# Antibody Fv substitutions against a dipteran thioredoxin

The target is thioredoxin from Diptera: MVYQVKDKADLDGQLTKAAGKLVVLDFFATWCGPCKMISPKLVELSAQYPDSVVILKIDVDDCEDIAMEYNISSMPTFVFLKNGDKIQEFAGANATRLEDVIKANI

The starting Fv, numbered sequentially along each chain, is: VH: QVQLVQSGSELKKPGASVKVSCKASGYTFTYFPIHWVRQAPGQGLEWMGWIDAKTGKPTYADDFKGRFVFSLDTSVSTAYLQISSLKAEDTAVYYCARVKFFRRDFAYWGQGTLVTVSS VL: DIVMTQSPLSLPVTPGEPASISCKSSQSLLDSGSGKNQLAWYLQKPGQSPQLLIYWASNRASGVPDRFSGSGSGTDFTLKISRVEAEDVGVYYCKQELTLYAFGQGTKLEIK

The two are predicted to dock like this:
């Protein structure tokens, strides 16, 4: 499922819970049109890979410190983590690239 | 939650100095500058400038270059406005404010500090 | 320096009626890099700190009722309240956010 992170402590807990899985951080904003357009694809991908992928949504307006920590400069930005380590990152609502990166890392 | 809590009101005589504090909480202090805004009694809002919370480098609006000094103490997440050689026209409410991430608007404001300068 | 001019400076309104406030800038507020008009609207209710109403000319801040709307681009901007309520009294400020910052003079909205 796609989970929306509440704060930094919540993110840390979610990352611990997702040990061994691919974590996709989706940095978004409610005023971001491309973020809204790609949102259904995130739900689809989460449902396709429920045992191997965790998708965490991070609202940059609610979680400013997390967004700053990850040096987010545009939305959407997708950050891919495994066991706490960043393995890839890209910006833009590219559904094909999103799916390709997920498939390549599970 | 982001909060900016300012020090209490001040009553000063002309020629004295005052130091207003703005204590920040609910975020990493060094990630965002602190802005200062003046409002004289019955008047509009005036942007005074800002201080970079990471470097401590201030930027002053033209009308506030001189007697107005911005500073900070990162160990207690606090910004300061110091006004020297106080004049009656310095009587005002002074606000601190912080911008929203990715935006330039002042989403967060302190409660204001009234500084009254009278003989 | 960008000069901000508001009109009217005083706006008496009957509750339930609409209100409109104009804000004009001496230079375009369109940020070519982001494509956003760097114009915000603030409300200062009596005895309170200013609060953000509108950012980027037309985006309502969180918790702001949908009776508030912003419009305009470039140099001409408008804040509208579709039906004024008693809690809307206060002073409304536009602020340019493109080159440093500058506030308009304020518009005092009062119930008549």
């Amino acid at each position: 499922m796609v989970y929306q992170v509440k704060d930094k402590a919540d993110l840390d807990g979610q990352l611990t819970k997702a040990a061994g899985k691919l974590v996709v951080l989706d940095f978004f904003a409610t005023w971001c049109g491309p973020c809204k357009m790609i949102s259904p694809k995130l739900v689809e991908l989460s449902a396709q890979y429920p045992d191997s992928v965790v998708i965490l949504k991070i609202d940059v307006d609610d979680c400013e410190d997390i967004a700053m920590e990850y040096n987010i400069s545009s939305m959407p930005t997708f950050v891919f983590l495994k066991n706490g380590d960043k393995i890839q990152e890209f910006a833009g609502a590219n559904a094909t690239r999103l799916e390709d990166v997920i498939k390549a890392n599970i | 939650q982001v909060q900016l809590v300012q020090s209490g009101s001040e009553l000063k005589k002309p020629g004295a100095s005052v130091k207003v504090s703005c204590k920040a909480s609910g975020y990493t202090f060094t990630y965002f500058p602190i802005h200062w805004v003046r409002q004289a009694p019955g008047q509009g809002l005036e942007w005074m400038g800002w201080i970079d919370a990471k470097t401590g480098k201030p930027t002053y609006a033209d009308d506030f270059k001189g007697r107005f000094v911005f500073s900070l103490d990162t160990s207690v997440s606090t910004a300061y406005l110091q006004i020297s050689s106080l004049k009656a026209e310095d009587t005002a409410v002074y606000y601190c404010a912080r911008v929203k991430f990715f935006r330039r608007d002042f989403a967060y404001w302190g409660q204001g500090t009234l500084v009254t300068v009278s003989s | 320096d960008i000069v901000m001019t508001q009109s009217p400076l005083s706006l008496p309104v009957t509750p339930g009626e609409p209100a409109s406030i104009s804000c004009k800038s001496s230079q375009s507020l369109l940020d070519s890099g982001s494509g956003k008009n760097q114009l915000a609207w603030y409300l200062q209710k009596p005895g309170q700190s200013p609060q953000l109403l509108i950012y980027w000319a037309s985006n309502r801040a969180s918790g702001v009722p949908d009776r508030f709307s912003g419009s305009g681009s470039g140099t001409d901007f408008t804040l509208k309240i579709s039906r004024v309520e008693a809690e809307d009294v206060g002073v409304y400020y536009c602020k340019q956010e493109l080159t440093l910052y500058a506030f308009g003079q304020g518009t005092k909205l009062e119930i008549k």

Nothing here is measured in a lab, so every structure and every effect is a computed prediction.

## Candidate 1: Y to N at VL position 55

The starting design is the running best for now. This candidate changes Y to N at position 55 of VL, a framework site where the tyrosine packs against W31 in a target loop.

Predicted affinity decreases, and the substitution is dropped. The complex cannot be modelled with confidence, so there are no new contacts to inspect. A small, polar asparagine probably offers the target's tryptophan too little surface to rest on.

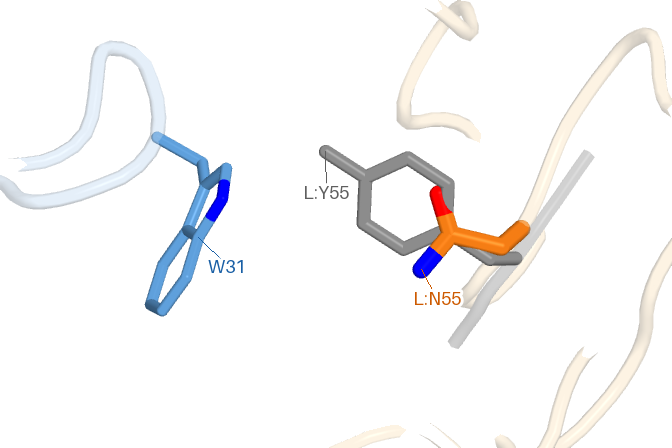
Y to N at VL position 55 beside target W31, with the old side chain in gray, the new one in orange and the target in blue. These views use one predicted model apiece and draw its polar contacts as dashes; the text goes by what most predictions agree on, which may be fewer bonds.

## Candidate 2: F to Q at VH position 101

In CDR-H3, VH F101 packs against target V60 and the helix residues E64, A67 and M68, and its backbone hydrogen bonds to E64. The substitution is F to Q at position 101.

The candidate scores level with the running best, which stays in place. Glutamine keeps the backbone hydrogen bond but packs only against E64. Nearby, VH F32 shifts from target E64 to M68, and VH K100 stops packing on E64. Since the ring can go at no clear cost, it seems to contribute less than its contacts suggest.

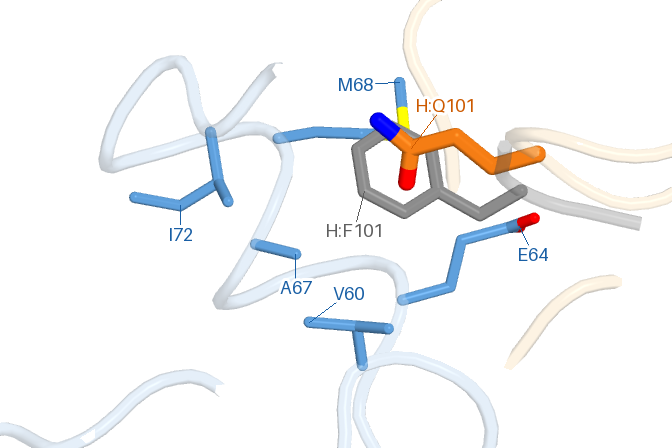
F to Q at VH position 101, with target V60, E64, A67, M68 and I72.

## Candidate 3: K to H at VH position 100

Next comes K to H at position 100 of VH. This CDR-H3 lysine forms a salt bridge with target E64, hydrogen bonds to the backbone of D61 and packs against both.

The change is computed to be unfavorable and is not kept. No reliable binding arrangement emerges. Histidine is shorter and mostly uncharged at neutral pH, so it is likely a poor stand-in for a flexible cation reaching between two acidic residues.

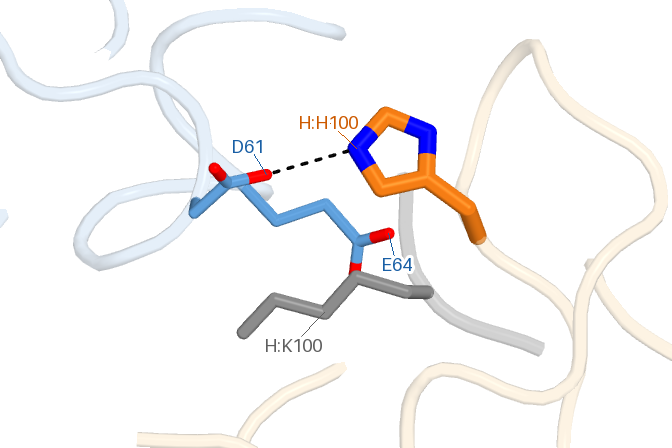
K to H at VH position 100, with target D61 and E64.

## Candidate 4: F to V at VH position 101

This candidate changes F to V at position 101 of VH, again replacing the ring that lies against target V60, E64, A67 and M68.

Predicted affinity increases, and the candidate becomes the running best. Valine keeps the backbone hydrogen bond to E64 and packs against V60, E64 and M68, giving up only A67. VH F32 also gains contact with target M68, though that happened with glutamine too and cannot be the whole explanation. A compact hydrophobic side chain may fit more comfortably than the ring while retaining nonpolar packing that glutamine lacks.

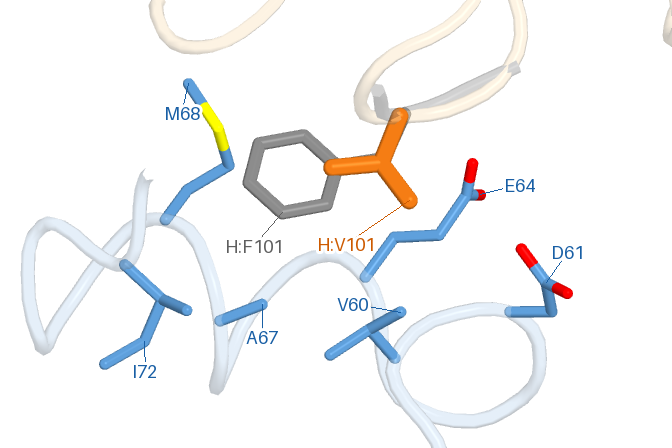
F to V at VH position 101, with target V60, D61, E64, A67, M68 and I72.

## Candidate 5: Y to F at VH position 31

In the running best, VH Y31 of CDR-H1 rests against D65 and M68 on the target helix. Changing Y to F at position 31 removes only its hydroxyl.

The substitution is predicted to be tolerated but brings no clear gain, so tyrosine stays. Phenylalanine touches the same two residues, which suggests that the hydroxyl is dispensable.

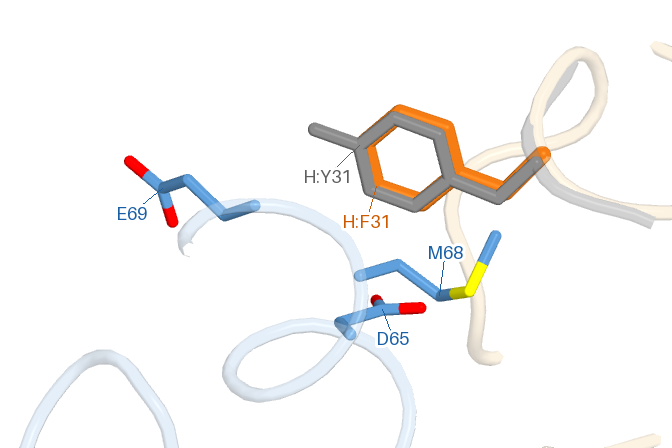
Y to F at VH position 31, with target D65, M68 and E69.

## Candidate 6: Y to G at VH position 31

Changing Y to G at position 31 of VH takes away the entire side chain that lies on target D65 and M68.

This candidate scores below the running best and is set aside. Its placement on the target is uncertain. Read alongside the phenylalanine result, this points to the ring as the useful part, although glycine may also loosen the loop.

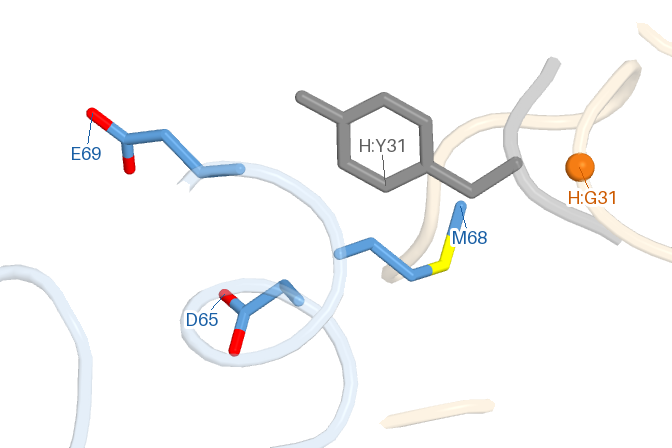
Y to G at VH position 31, with target D65, M68 and E69.

## Candidate 7: F to W at VH position 102

VH F102 in CDR-H3 sits against a nonpolar patch formed by target V60, A67, I72 and M75. The candidate changes F to W at position 102.

The larger ring is predicted to be damaging, and the running best is unchanged. The prediction yields no trustworthy complex. Tryptophan suits a greasy patch chemically, so the likelier problem is that it does not fit the available space.

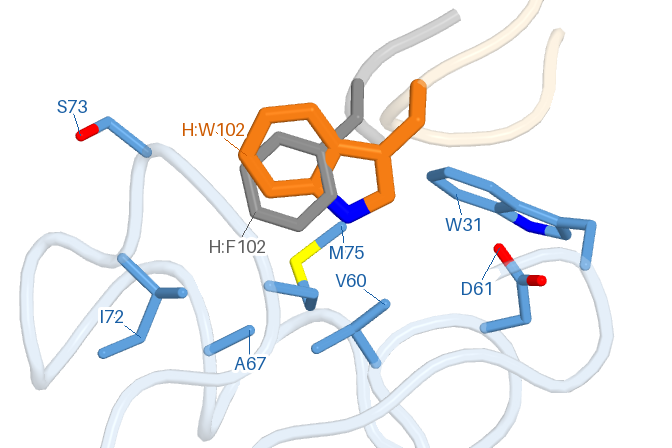
F to W at VH position 102, with target W31, V60, D61, A67, I72, S73 and M75.

## Candidate 8: R to V at VH position 103

Here the substitution is R to V at position 103 of VH. This CDR-H3 arginine forms a salt bridge with target D61 in the starting design, but in the running best it only grazes D61 and W31.

Predicted affinity decreases sharply, so arginine stays. The valine variant has no dependable docked structure. Such light contacts do not explain so large a loss, though a positive charge near the acidic target surface, or an influence on loop shape, could matter.

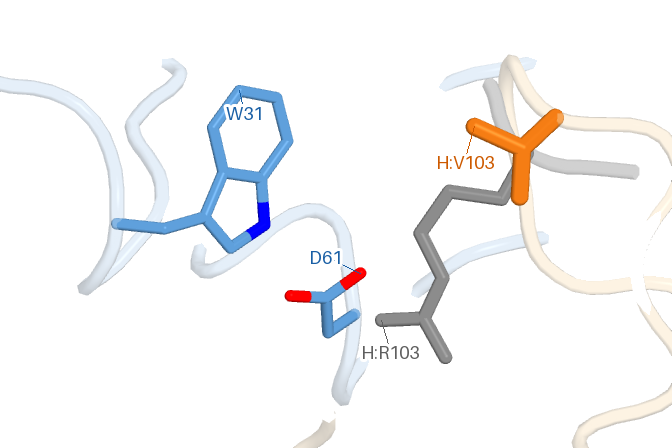
R to V at VH position 103, with target W31 and D61.

## Candidate 9: T to S at VL position 99

VL T99 lies in CDR-L3 and makes no consistent contact with the target. The candidate changes T to S at position 99.

Predicted affinity is essentially unchanged, and the substitution is not adopted. Serine does not engage the target either, so the missing methyl group presumably has little to affect.

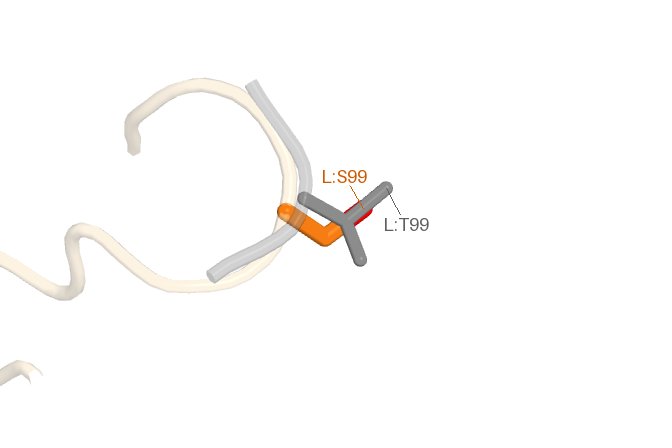
T to S at VL position 99, with no target residue near enough to be drawn.

## Candidate 10: W to M at VL position 56

In CDR-L2, VL W56 packs against target W31. This candidate changes W to M at position 56.

It scores above the running best and takes its place, carrying both VH V101 and VL M56. Methionine still packs on target W31, and others join it: VH F102 and VH R103 pack against that tryptophan, and VL K36 hydrogen bonds to its backbone. Meanwhile, VH Y31 loses contact with target D65, and VH Y108 loses a hydrogen bond to E64. A slimmer, flexible side chain plausibly lets the surrounding loops close around the target's ring.

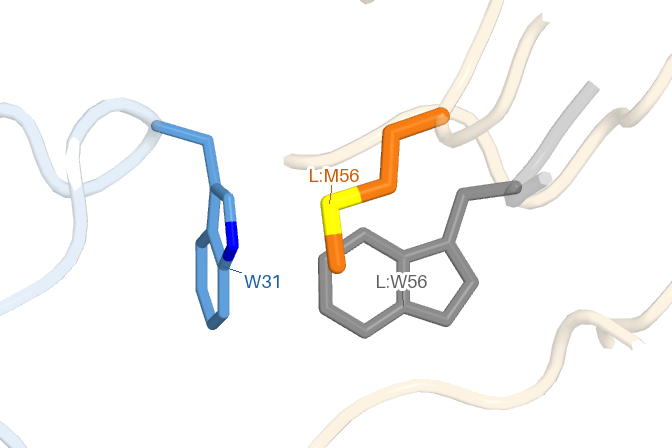
W to M at VL position 56, with target W31.

## Candidate 11: Y to H at VH position 108

VH Y108 in CDR-H3 now only brushes target E64. The substitution is Y to H at position 108.

The computed effect is neutral, and tyrosine is retained. Histidine makes similarly faint contact with E64, consistent with a peripheral position where either ring will do.

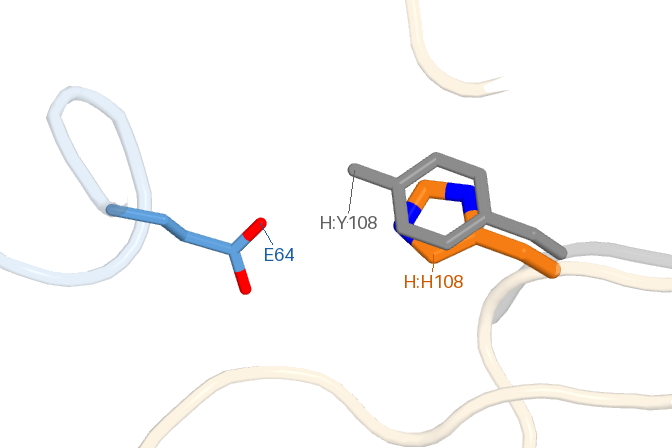
Y to H at VH position 108, with target E64.

## Candidate 12: R to V at VH position 103, with VL M56

The change from R to V at position 103 of VH returns in a different setting. The arginine now packs against target W31 and forms a salt bridge with D61.

The substitution is computed to be strongly unfavorable and is discarded. Again, the Fv cannot be positioned with confidence. This time the starting contacts offer a likely reason, since valine has neither the charge to pair with D61 nor the length to lie along W31.

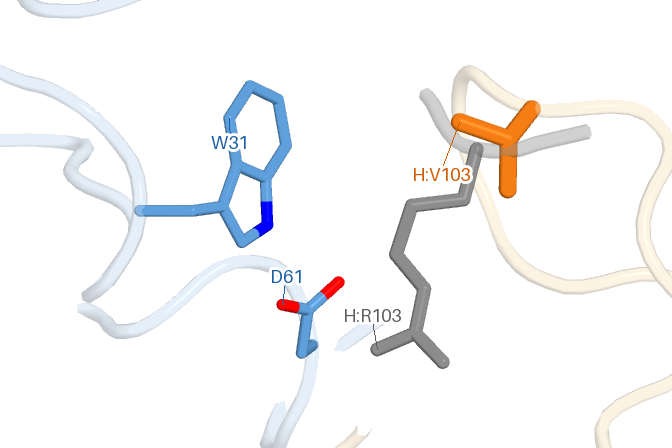
R to V at VH position 103 in the design carrying VL M56, with target W31 and D61.

## Candidate 13: Y to I at VH position 31

At this stage VH Y31 packs only against target M68. The candidate changes Y to I at position 31.

Predicted affinity decreases, leaving the running best as it is. Isoleucine still touches M68, so the contacts alone do not account for the drop. With phenylalanine tolerated and both glycine and isoleucine scoring lower, a flat aromatic face seems to suit this methionine better than hydrophobicity alone.

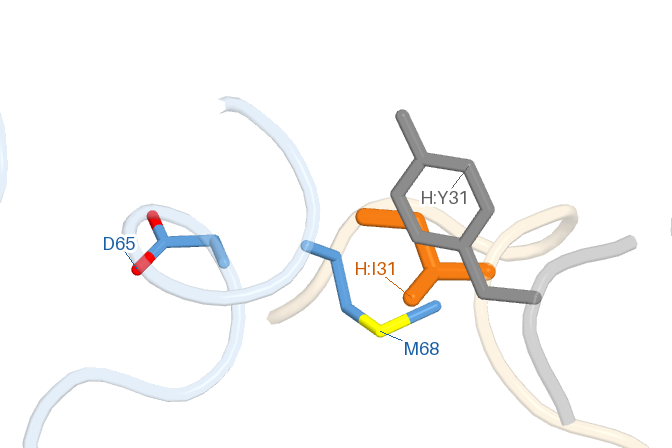
Y to I at VH position 31, with target D65 and M68.

## Candidate 14: F to D at VH position 32

The neighboring CDR-H1 residue, VH F32, packs against target E64 and M68. Here the change is F to D at position 32.

The candidate scores far below the running best and goes no further. No convincing bound structure is obtained. Aspartate removes a nonpolar surface and probably puts a negative charge beside E64, and either effect could contribute.

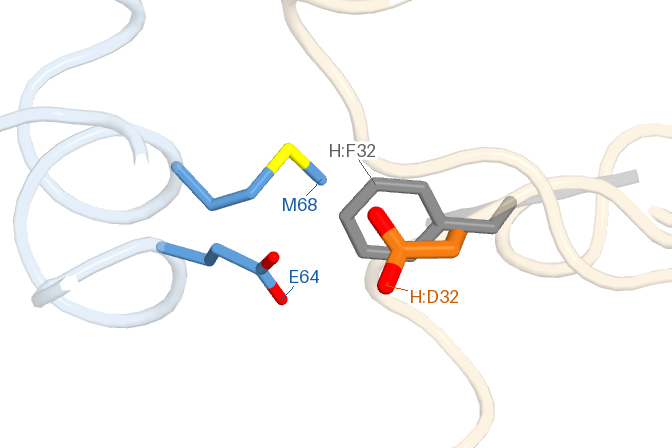
F to D at VH position 32, with target E64 and M68.

## Candidate 15: R to G at VH position 103

Changing R to G at position 103 of VH removes the side chain that pairs with target D61 and packs on W31.

This is predicted to be severely damaging, and arginine is kept. The binding geometry is left unresolved. Glycine and valine differ greatly in flexibility yet both cause large losses, which suggests that the arginine's charge and reach are what count.

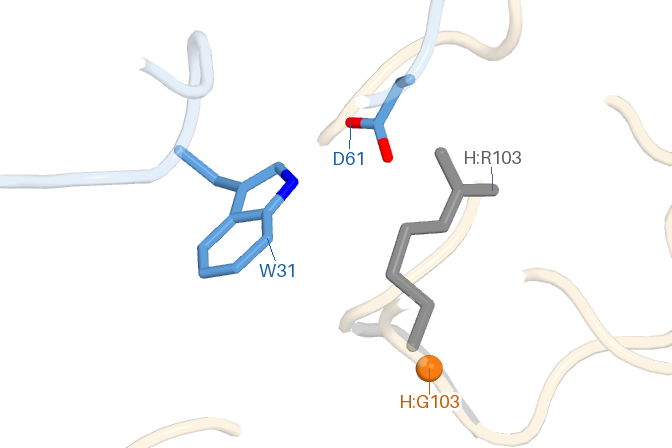
R to G at VH position 103, with target W31 and D61.

## Candidate 16: F to L at VH position 102

VH F102 now contacts target W31, V60, I72, S73 and M75. The substitution is F to L at position 102.

It is predicted to be advantageous and joins VH V101 and VL M56 in the running best. Leucine packs only against target S73 and M75, while VH V101 firms up its contact with M68. Fewer contacts at position 102 do not explain a gain by themselves. Still, tryptophan scored below phenylalanine and leucine scores above it, so a smaller hydrophobe may relieve crowding.

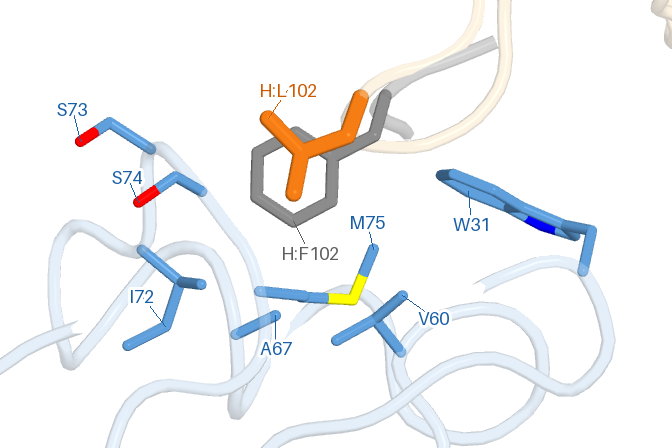
F to L at VH position 102, with target W31, V60, A67, I72, S73, S74 and M75.

## Candidate 17: T to S at VL position 99, with VL M56 and VH L102

The change from T to S at position 99 of VL is repeated on the updated design, where the threonine still has no stable target contact.

The candidate scores about the same as the running best, so threonine remains. Serine also stays clear of the target, as expected for a site outside the interface.

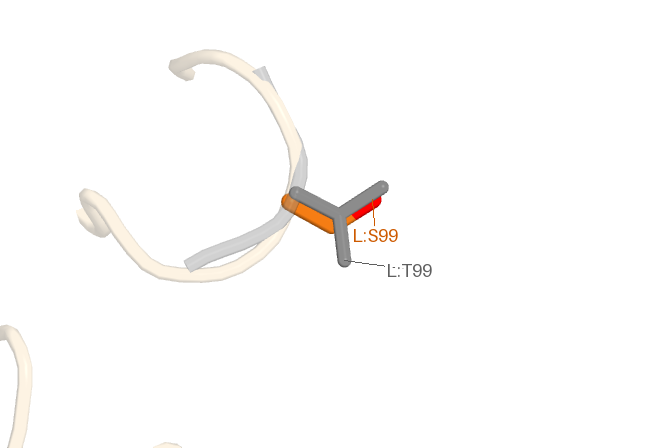
T to S at VL position 99 in the design carrying VH L102, with no target residue close enough to show.

## The final design and what the target wants

The best design overall is candidate 16: VH: QVQLVQSGSELKKPGASVKVSCKASGYTFTYFPIHWVRQAPGQGLEWMGWIDAKTGKPTYADDFKGRFVFSLDTSVSTAYLQISSLKAEDTAVYYCARVKVLRRDFAYWGQGTLVTVSS VL: DIVMTQSPLSLPVTPGEPASISCKSSQSLLDSGSGKNQLAWYLQKPGQSPQLLIYMASNRASGVPDRFSGSGSGTDFTLKISRVEAEDVGVYYCKQELTLYAFGQGTKLEIK

It carries F to V at VH position 101, F to L at VH position 102 and W to M at VL position 56. It scores far above the starting design, and its predicted interface is moderately confident.

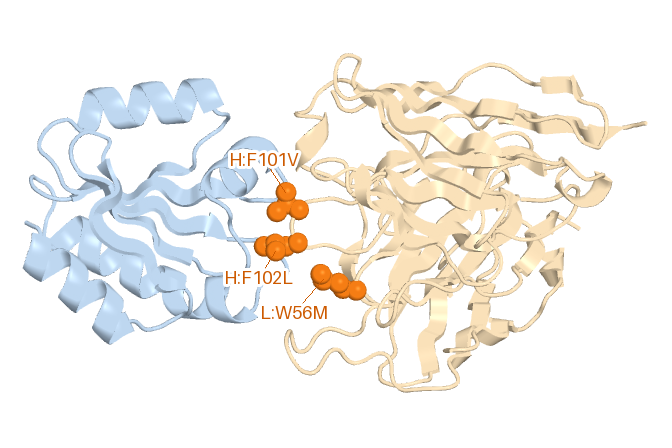
The whole final complex, with the target in pale blue, the binder in pale orange and the side chains that differ from the start as orange spheres.

The predictions favor long, positively charged side chains facing target D61 and E64. VH K100 reaches both, VH R103 pairs with D61, and VH R98, which was never varied, pairs with E64. They also favor aromatic rings against the target helix, with tyrosine or phenylalanine at VH position 31 and phenylalanine at VH position 32, both on M68.

Elsewhere, they favor hydrophobes of modest size: VH V101 against target V60, E64 and M68, VH L102 against S73 and M75, and VL M56 against W31. That tryptophan is also flanked by VL Y55, VL K36 and VH R103. VH position 108 and VL position 99 appear indifferent to the conservative changes tried.

The predictions argue against giving up the cations at VH positions 100 and 103, placing an acid at VH position 32, removing the rings at VH position 31 or VL position 55, and adding bulk at VH position 102.